User: The target is the S1 motif domain of polyribonucleotide nucleotidyltransferase from Brucella melitensis biotype 1: GEIYEGTVVKTADFGAFVNFFGPRDGLVHISQLAADRVAKTTDVVKEGQKVWVKLMGFDERGKVRLSMK

The starting design is a 92-residue minibinder: SAFEREARSFTEHELDMMLSLLADGIDQGERALSRRQGATILRILRVHYSDRRIKRKLREILRLRHPGVSDAVLDRRIDAYVRELAAEIASQ

Predicted starting complex, target first:
């Protein structure tokens, strides 16, 4: 997958929503936030933070899956 | 409440990604999505949709993933999973 610099737009218990290419957003599941286990999303990222993400693929409806690993 | 205010702030696009995560939980269990994470998602979705609508949206997703599986089977899986998440919410 291609790598983009994106901006965290929202955090939740299950991961982070990241704007990574123009108007395109994707989801980084909490298991994809770091190599080591992450207890809370906000331990790793916060809203407004610039992050590097890899495009992992698309779900059945074309929604974007991202990784920070 | 603060939770309800935060939940209302999610866009339809973000809610759709959450529905796909619940579908992952149905298909792959706790390995894909912990019970607590699923409960949080269900709480968020309930601010926007009835349980009936949530289940219908999940069926639409699962039909795409499993085109050979009957609606009756999909509905049983969805009902069981939503019941588990509702129990988790109630335990909090």
């Amino acid at each position: 997958g291609e790598i983009y610099e994106g901006t965290v737009v929202k955090t939740a218990d299950f991961g982070a929503f990241v704007n990574f290419f123009g108007p395109r957003d994707g989801l980084v599941h909490i298991s994809q936030l770091a190599a080591d286990r992450v207890a809370k999303t906000t331990d790793v990222v916060k809203e407004g933070q610039k992050v590097w993400v890899k495009l992992m693929g698309f779900d059945e409806r074309g929604k974007v899956r991202l990784s920070m690993k | 409440s603060a939770f309800e205010r935060e939940a209302r702030s999610f866009t339809e696009h973000e809610l759709d990604m959450m529905l796909s995560l619940l579908a992952d939980g149905i298909d792959q269990g706790e390995r894909a999505l912990s019970r607590r994470q699923g409960a949080t998602i269900l709480r968020i979705l309930r601010v926007h949709y009835s349980d009936r609508r949530i289940k219908r949206k999940l069926r639409e997703i699962l039909r795409l993933r499993h085109p050979g599986v009957s609606d009756a089977v999909l509905d049983r899986r969805i009902d069981a999973y939503v019941r588990e998440l509702a129990a988790e919410i109630a335990s909090q």

How does it sit?

Expert: Every structure and binding effect here is computed, not measured. The binder lays helix 2 across the target's strands, with Met17, Met18 and Leu21 covering a hydrophobic patch of target Phe14, Phe17 and Leu27. Binder Phe10, just before that helix, meets target Lys10 and Phe17. Helix 3 reaches target Asp13 and Phe14, while helix 4 rests against target Glu60 and Arg61.

User: Call the best design so far the incumbent. True or false: F10S would outperform it.

Expert: False, it is predicted to bind far worse. Binder Phe10 packs against target Lys10 and Phe17, whereas serine only grazes Lys10, probably leaving nonpolar surface uncovered. The starting design stays.

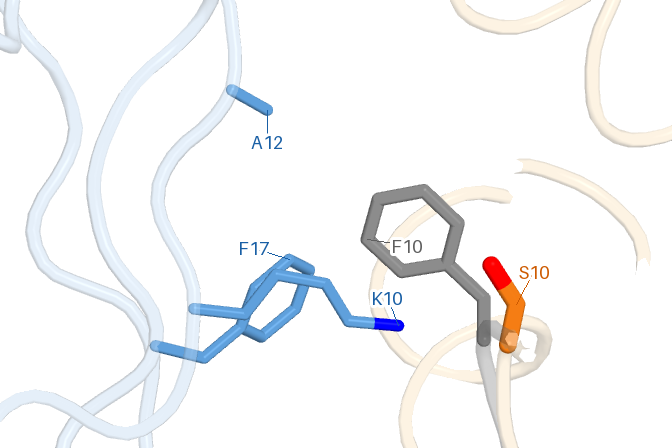
F10S, with the old side chain gray, the new one orange, and target Lys10, Ala12 and Phe17 blue. These views use one predicted model apiece and draw its polar contacts as dashes; some don't hold up in repeat predictions, and the text doesn't count them.

User: Is binding lost with D24A, L33I and L64V?

Expert: Yes, predicted binding declines sharply. In the incumbent, Asp24 in helix 2 pairs with target Arg65, loop residue Leu33 brushes target Phe14 and His29, and Leu64 in helix 4 touches target Glu60. The variant cannot be placed reliably, and no single mutation can be blamed.

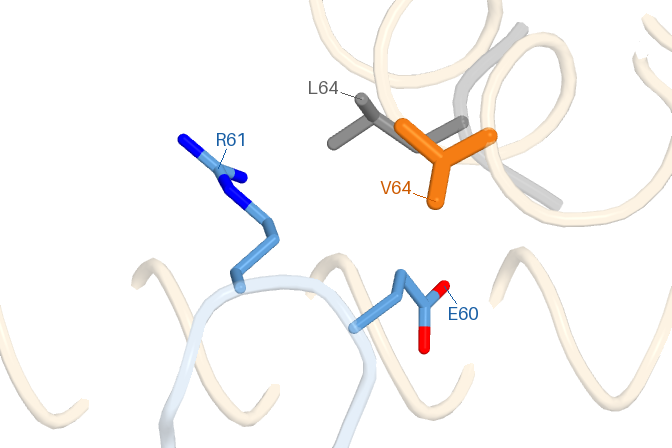
L64V beside target Glu60 and Arg61.

User: Does L64H alone impair binding?

Expert: Yes, modelled binding is severely impaired. A polar ring replaces the binder leucine lying against target Glu60. The resulting complex is too uncertain for contacts to explain the decline.

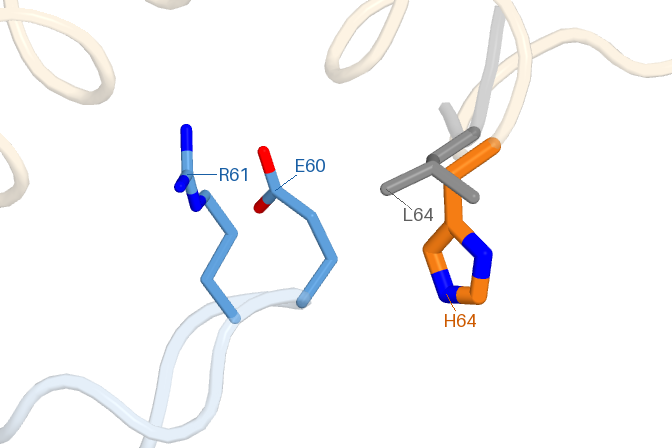
L64H beside target Glu60 and Arg61.

User: What would you anticipate from E6Y, S20W and L21V?

Expert: A decline in predicted binding. In helix 1, Tyr6 removes a negative charge near target Glu47 and hydrogen-bonds to the target's Thr11 backbone. But binder Trp20 trades serine's hydrogen bonds to target Asp59, Glu60 and Arg61 for packing against Asp59, and the shorter Val21 loses target Phe14 and scarcely reaches Leu27. Binder His13 and Asp16 also lose contacts. Together, the losses seem to outweigh the gains.

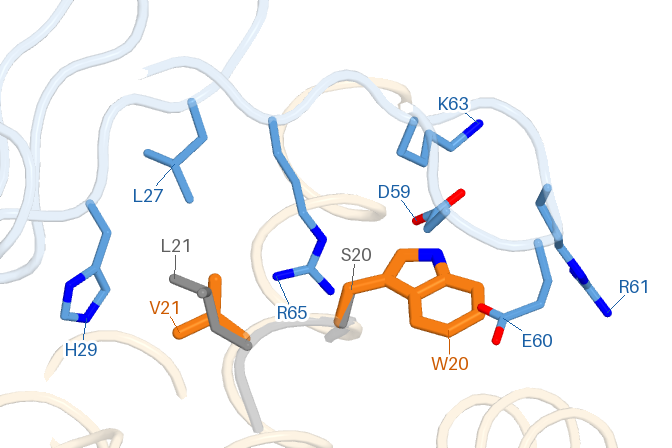
S20W and L21V near target Leu27, Asp59, Glu60 and Arg61.

User: True or false: Q37H would outperform the incumbent.

Expert: True, it is predicted to bind better and becomes the incumbent. In helix 3, Gln37 lies against target Phe14. Histidine keeps that contact, adds packing with target Asp13 and hydrogen-bonds to its backbone. A ring that both packs and bonds plausibly suits this loop, even though binder Ser20 loses its bond to target Glu60.

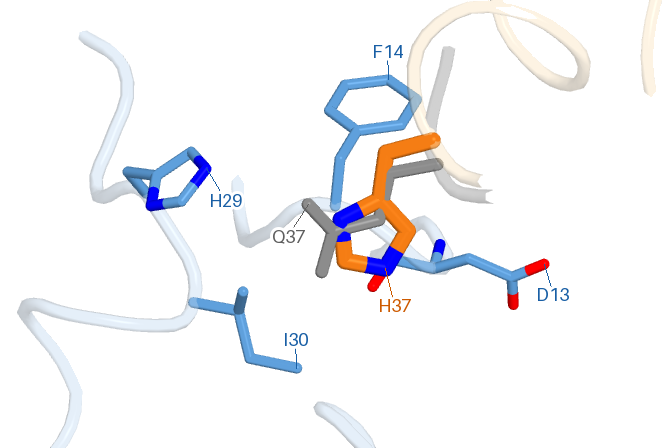
Q37H beside target Asp13 and Phe14.

User: Is binding lost with H13E, A32Q and H37V?

Expert: Yes, computed binding falls steeply. The incumbent's His13, in helix 2, touches target Asp25 and bonds to Lys63, while its loop residue Ala32 skims target His29. Glutamate might repel Asp25, and valine cannot make His37's hydrogen bond to target Asp13. These remain guesses, since the variant has no dependable bound structure.

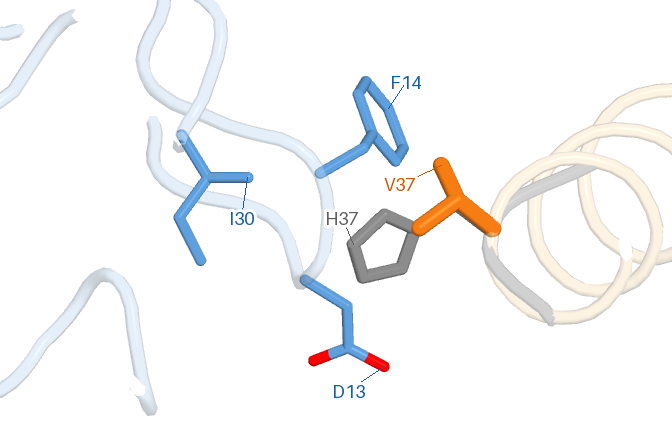
H37V near target Asp13, Phe14 and Ile30, with the variant laid onto the earlier design's pose.

User: Do H13W, E14Q and S20D impair binding?

Expert: No, they improve predicted binding, and all three helix 2 mutations carry forward. Binder Trp13 gives up histidine's bond to target Lys63 but spreads across Arg24, Asp25, Gly62 and Lys63, bonding to the Asp25 backbone. Binder Gln14 stays against target Phe17 and adds a hydrogen bond to Asp25. Binder Asp20 exchanges serine's hydrogen bonds for a salt bridge to target Arg61, despite the like-charged Asp59 nearby. Binder Asp16 and Ile61 lose some contact. This design alone cannot apportion the credit.

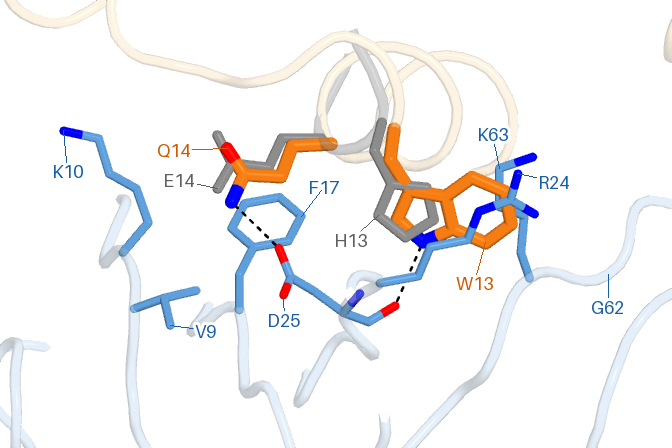
H13W and E14Q among target Phe17, Arg24, Asp25, Gly62 and Lys63.

User: If you tried F10L, what would you anticipate?

Expert: Weaker predicted binding. Binder Leu10 still meets target Lys10 but misses Phe17. Being hydrophobic is apparently insufficient here without the aromatic ring's reach.

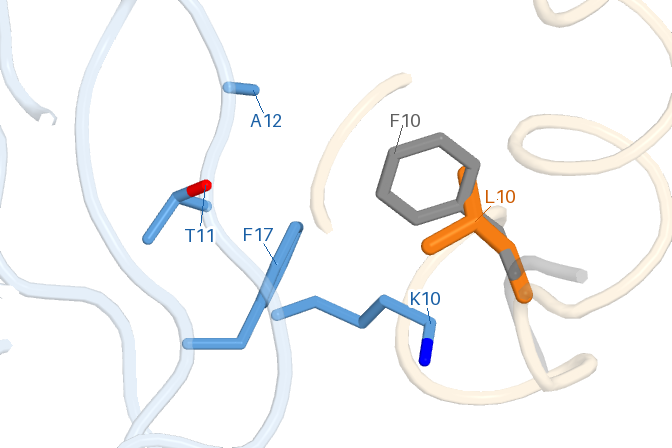
F10L beside target Lys10 and Phe17.

User: True or false: D16W would outperform the incumbent.

Expert: False, it is expected to underperform by a wide margin. In helix 2, Asp16 forms a salt bridge with target Arg61 and leans on Lys63. Tryptophan only packs against Arg61. Although binder Asp20 gains contact with Lys63, the loss of a negative charge beside two basic residues probably dominates.

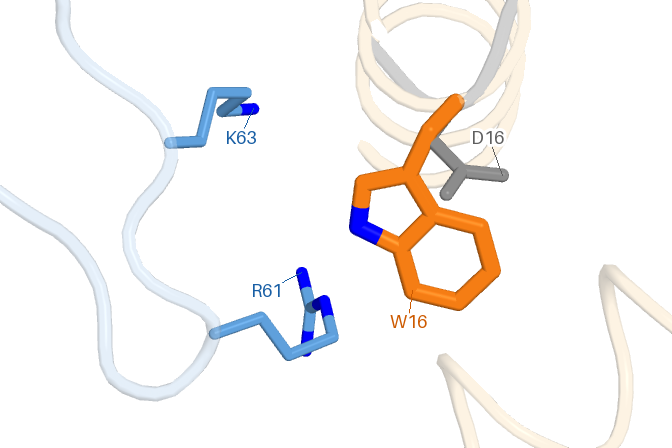
D16W beside target Arg61 and Lys63.

User: Is binding lost with F10R?

Expert: Yes, predicted binding drops greatly. Binder Arg10 leaves target Lys10 and Phe17 to pair with Asp25, and binder Glu6 and Ser9 lose their links to Lys10. The new salt bridge seems a poor substitute for the ring and its neighboring contacts.

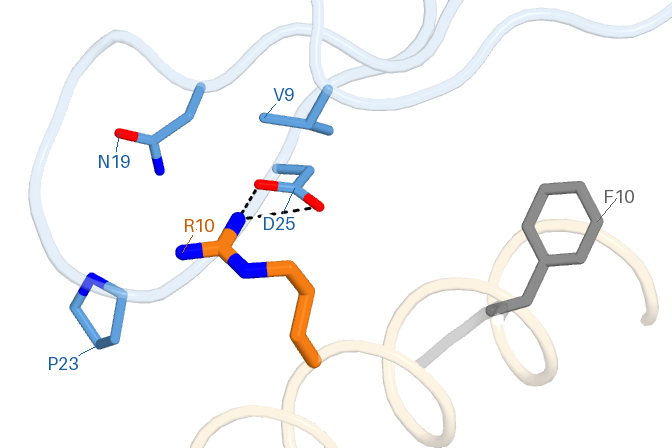
F10R near target Val9, Asn19, Pro23 and Asp25, with the old binder laid onto the new pose.

User: Does M17Y impair binding?

Expert: No, it improves modelled binding and gives a new incumbent. In helix 2, Tyr17 retains methionine's packing against target Phe17, Gly26, Leu27 and Lys63, and also reaches Val64, hydrogen-bonding to its backbone. A ring tipped with a hydroxyl likely suits a nonpolar surface with a backbone partner within reach. The gain comes despite binder Asp24 losing its salt bridge to target Arg65.

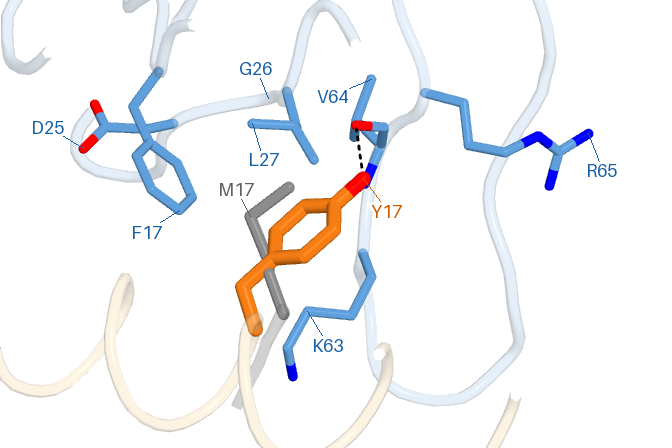
M17Y among target Phe17, Gly26, Leu27, Lys63 and Val64.

User: What would you anticipate from H37K, T40H and L64M?

Expert: A large decline in computed binding. Binder Lys37 and His40 keep their packing, but both helix 3 positions lose hydrogen bonds to target Asp13. Binder Met64 touches target Arg61, as the incumbent's leucine now does, and binder Met18 slips off target Phe17. The missing bonds are plausible causes, though no mutation is isolated.

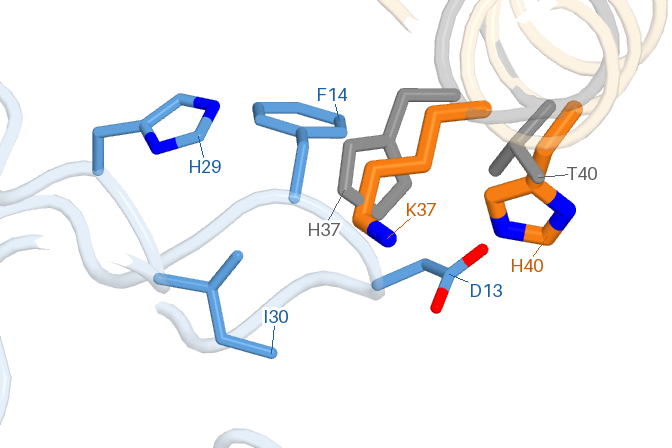
H37K and T40H beside target Asp13 and Phe14.

User: True or false: L64Y would outperform the incumbent.

Expert: False, the two are predicted to tie, so Leu64 stays. Tyrosine rests on target Glu60 instead of Arg61, and binder Glu6 gains packing with target Lys10. It looks like an even exchange, and suggests that ring bulk alone does not explain histidine's earlier result.

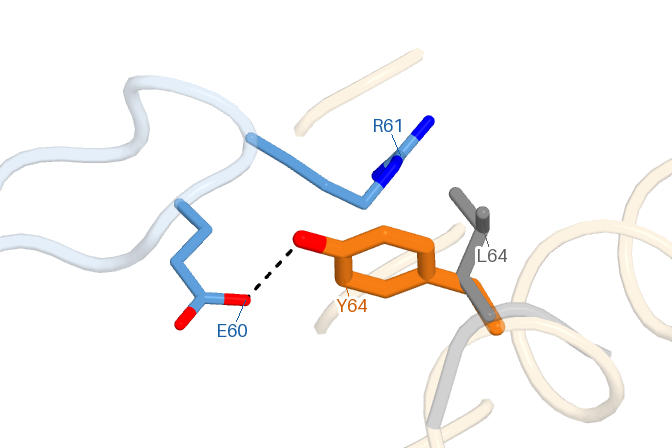
L64Y beside target Glu60 and Arg61.

User: Is binding lost with E6D, R36H and H37V?

Expert: Yes, predicted binding declines. Binder Asp6 preserves the salt bridge to target Lys10, while His36 loses arginine's faint contact with target Asp13. Binder Val37 keeps target Phe14, but both it and binder Thr40 let go of Asp13. That loosening of helix 3 may be the main cost.

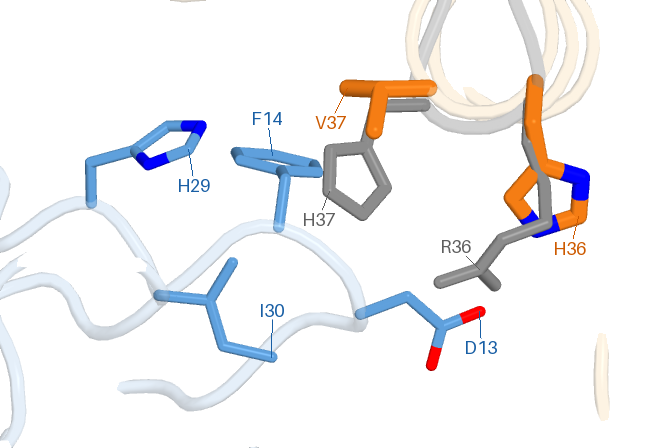
H37V and R36H near target Asp13 and Phe14.

User: Do W13T, Y17M and H37Q impair binding?

Expert: Yes, modelled binding is heavily impaired. Binder Thr13 shrinks tryptophan's broad footprint to a glancing contact with target Lys63, and the mutations remove hydrogen bonds to the target backbone at Asp25, Val64 and Asp13. Binder Asp20 also loses Lys63. New links from binder Asp16 to target Arg61 and binder Arg65 to target Glu60 apparently cannot compensate.

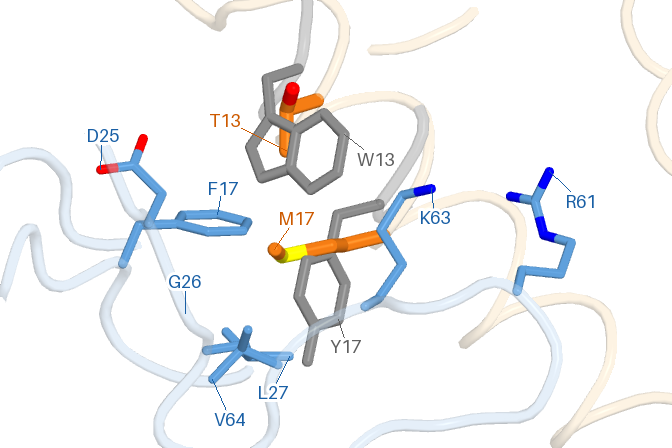
Y17M and W13T near target Phe17, Asp25, Lys63 and Val64.

User: If you tried W13E, Y17M and R76K, what would you anticipate?

Expert: A decline in expected binding. Binder Glu13 keeps the backbone bond to target Asp25 and pairs with Arg24, but sacrifices tryptophan's packing and brings a like charge near Asp25. Binder Met17 misses target Leu27 and Val64. Binder Asp20 loses target Lys63, while Asp24 regains target Arg65. Position 76, in helix 5, makes no lasting contact either way, so the helix 2 mutations are likelier causes.

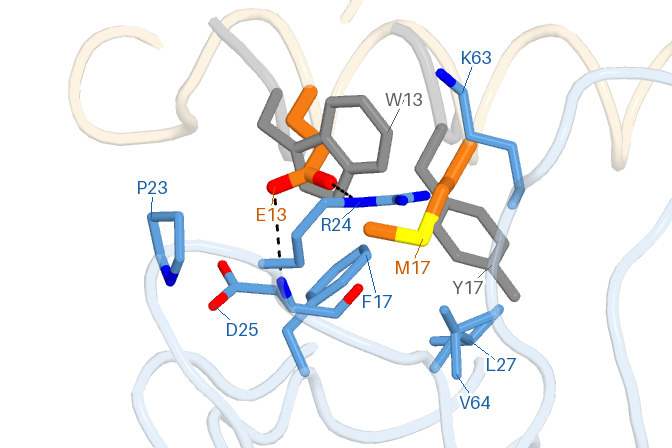
Y17M and W13E near target Arg24, Asp25, Leu27 and Val64.

User: True or false: Q14E would outperform the incumbent.

Expert: False, it is predicted to underperform. Both side chains lie against target Phe17, but glutamine can donate a hydrogen bond to target Asp25, whereas glutamate probably repels it. This reversal isolates binder Gln14 as a contributor in its own right.

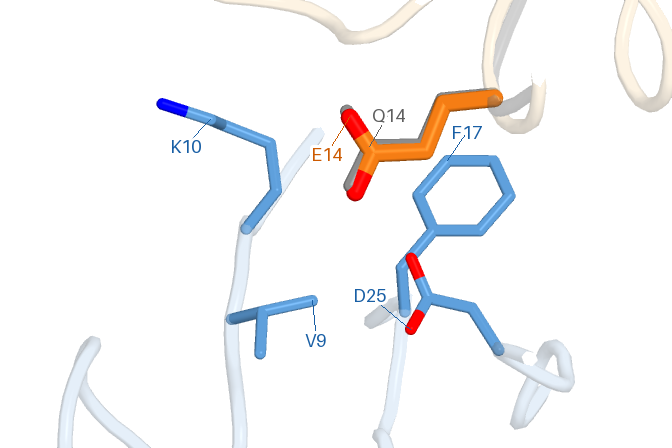
Q14E beside target Phe17 and Asp25.

User: Which design comes out best overall?

Expert: The incumbent carrying H13W, E14Q, M17Y, S20D and Q37H, which has a confidently modelled interface and is predicted to bind far better than the start: SAFEREARSFTEWQLDYMLDLLADGIDQGERALSRRHGATILRILRVHYSDRRIKRKLREILRLRHPGVSDAVLDRRIDAYVRELAAEIASQ

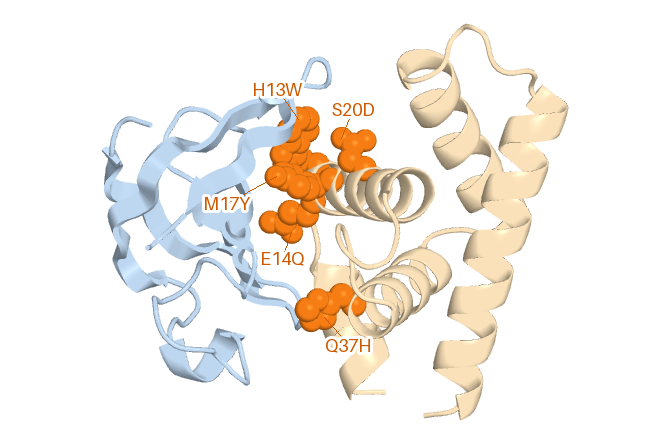
The whole final complex, with the target pale blue, the binder pale orange and side chains that differ from the start as orange spheres.

User: What does this target want from a binder?

Expert: The predictions favor rings that combine packing with hydrogen bonds to the target backbone: binder Tyr17 at target Val64, His37 at target Asp13 and, though never tested alone, Trp13 at target Asp25. They also favor binder Phe10 against target Lys10 and Phe17, a neutral amide at binder position 14, and binder Asp16 facing target Arg61 and Lys63. Binder Asp20 adds charge pairing, Met18 and Leu21 cover the hydrophobic patch, and Thr40 bonds to target Asp13, though their separate contributions are unresolved.

The predictions argue against serine, leucine or arginine at binder position 10, acids beside target Asp25, tryptophan at binder position 16, and changes that break helix 3's bonds to target Asp13. At binder position 64, they accept leucine or tyrosine and disfavor histidine.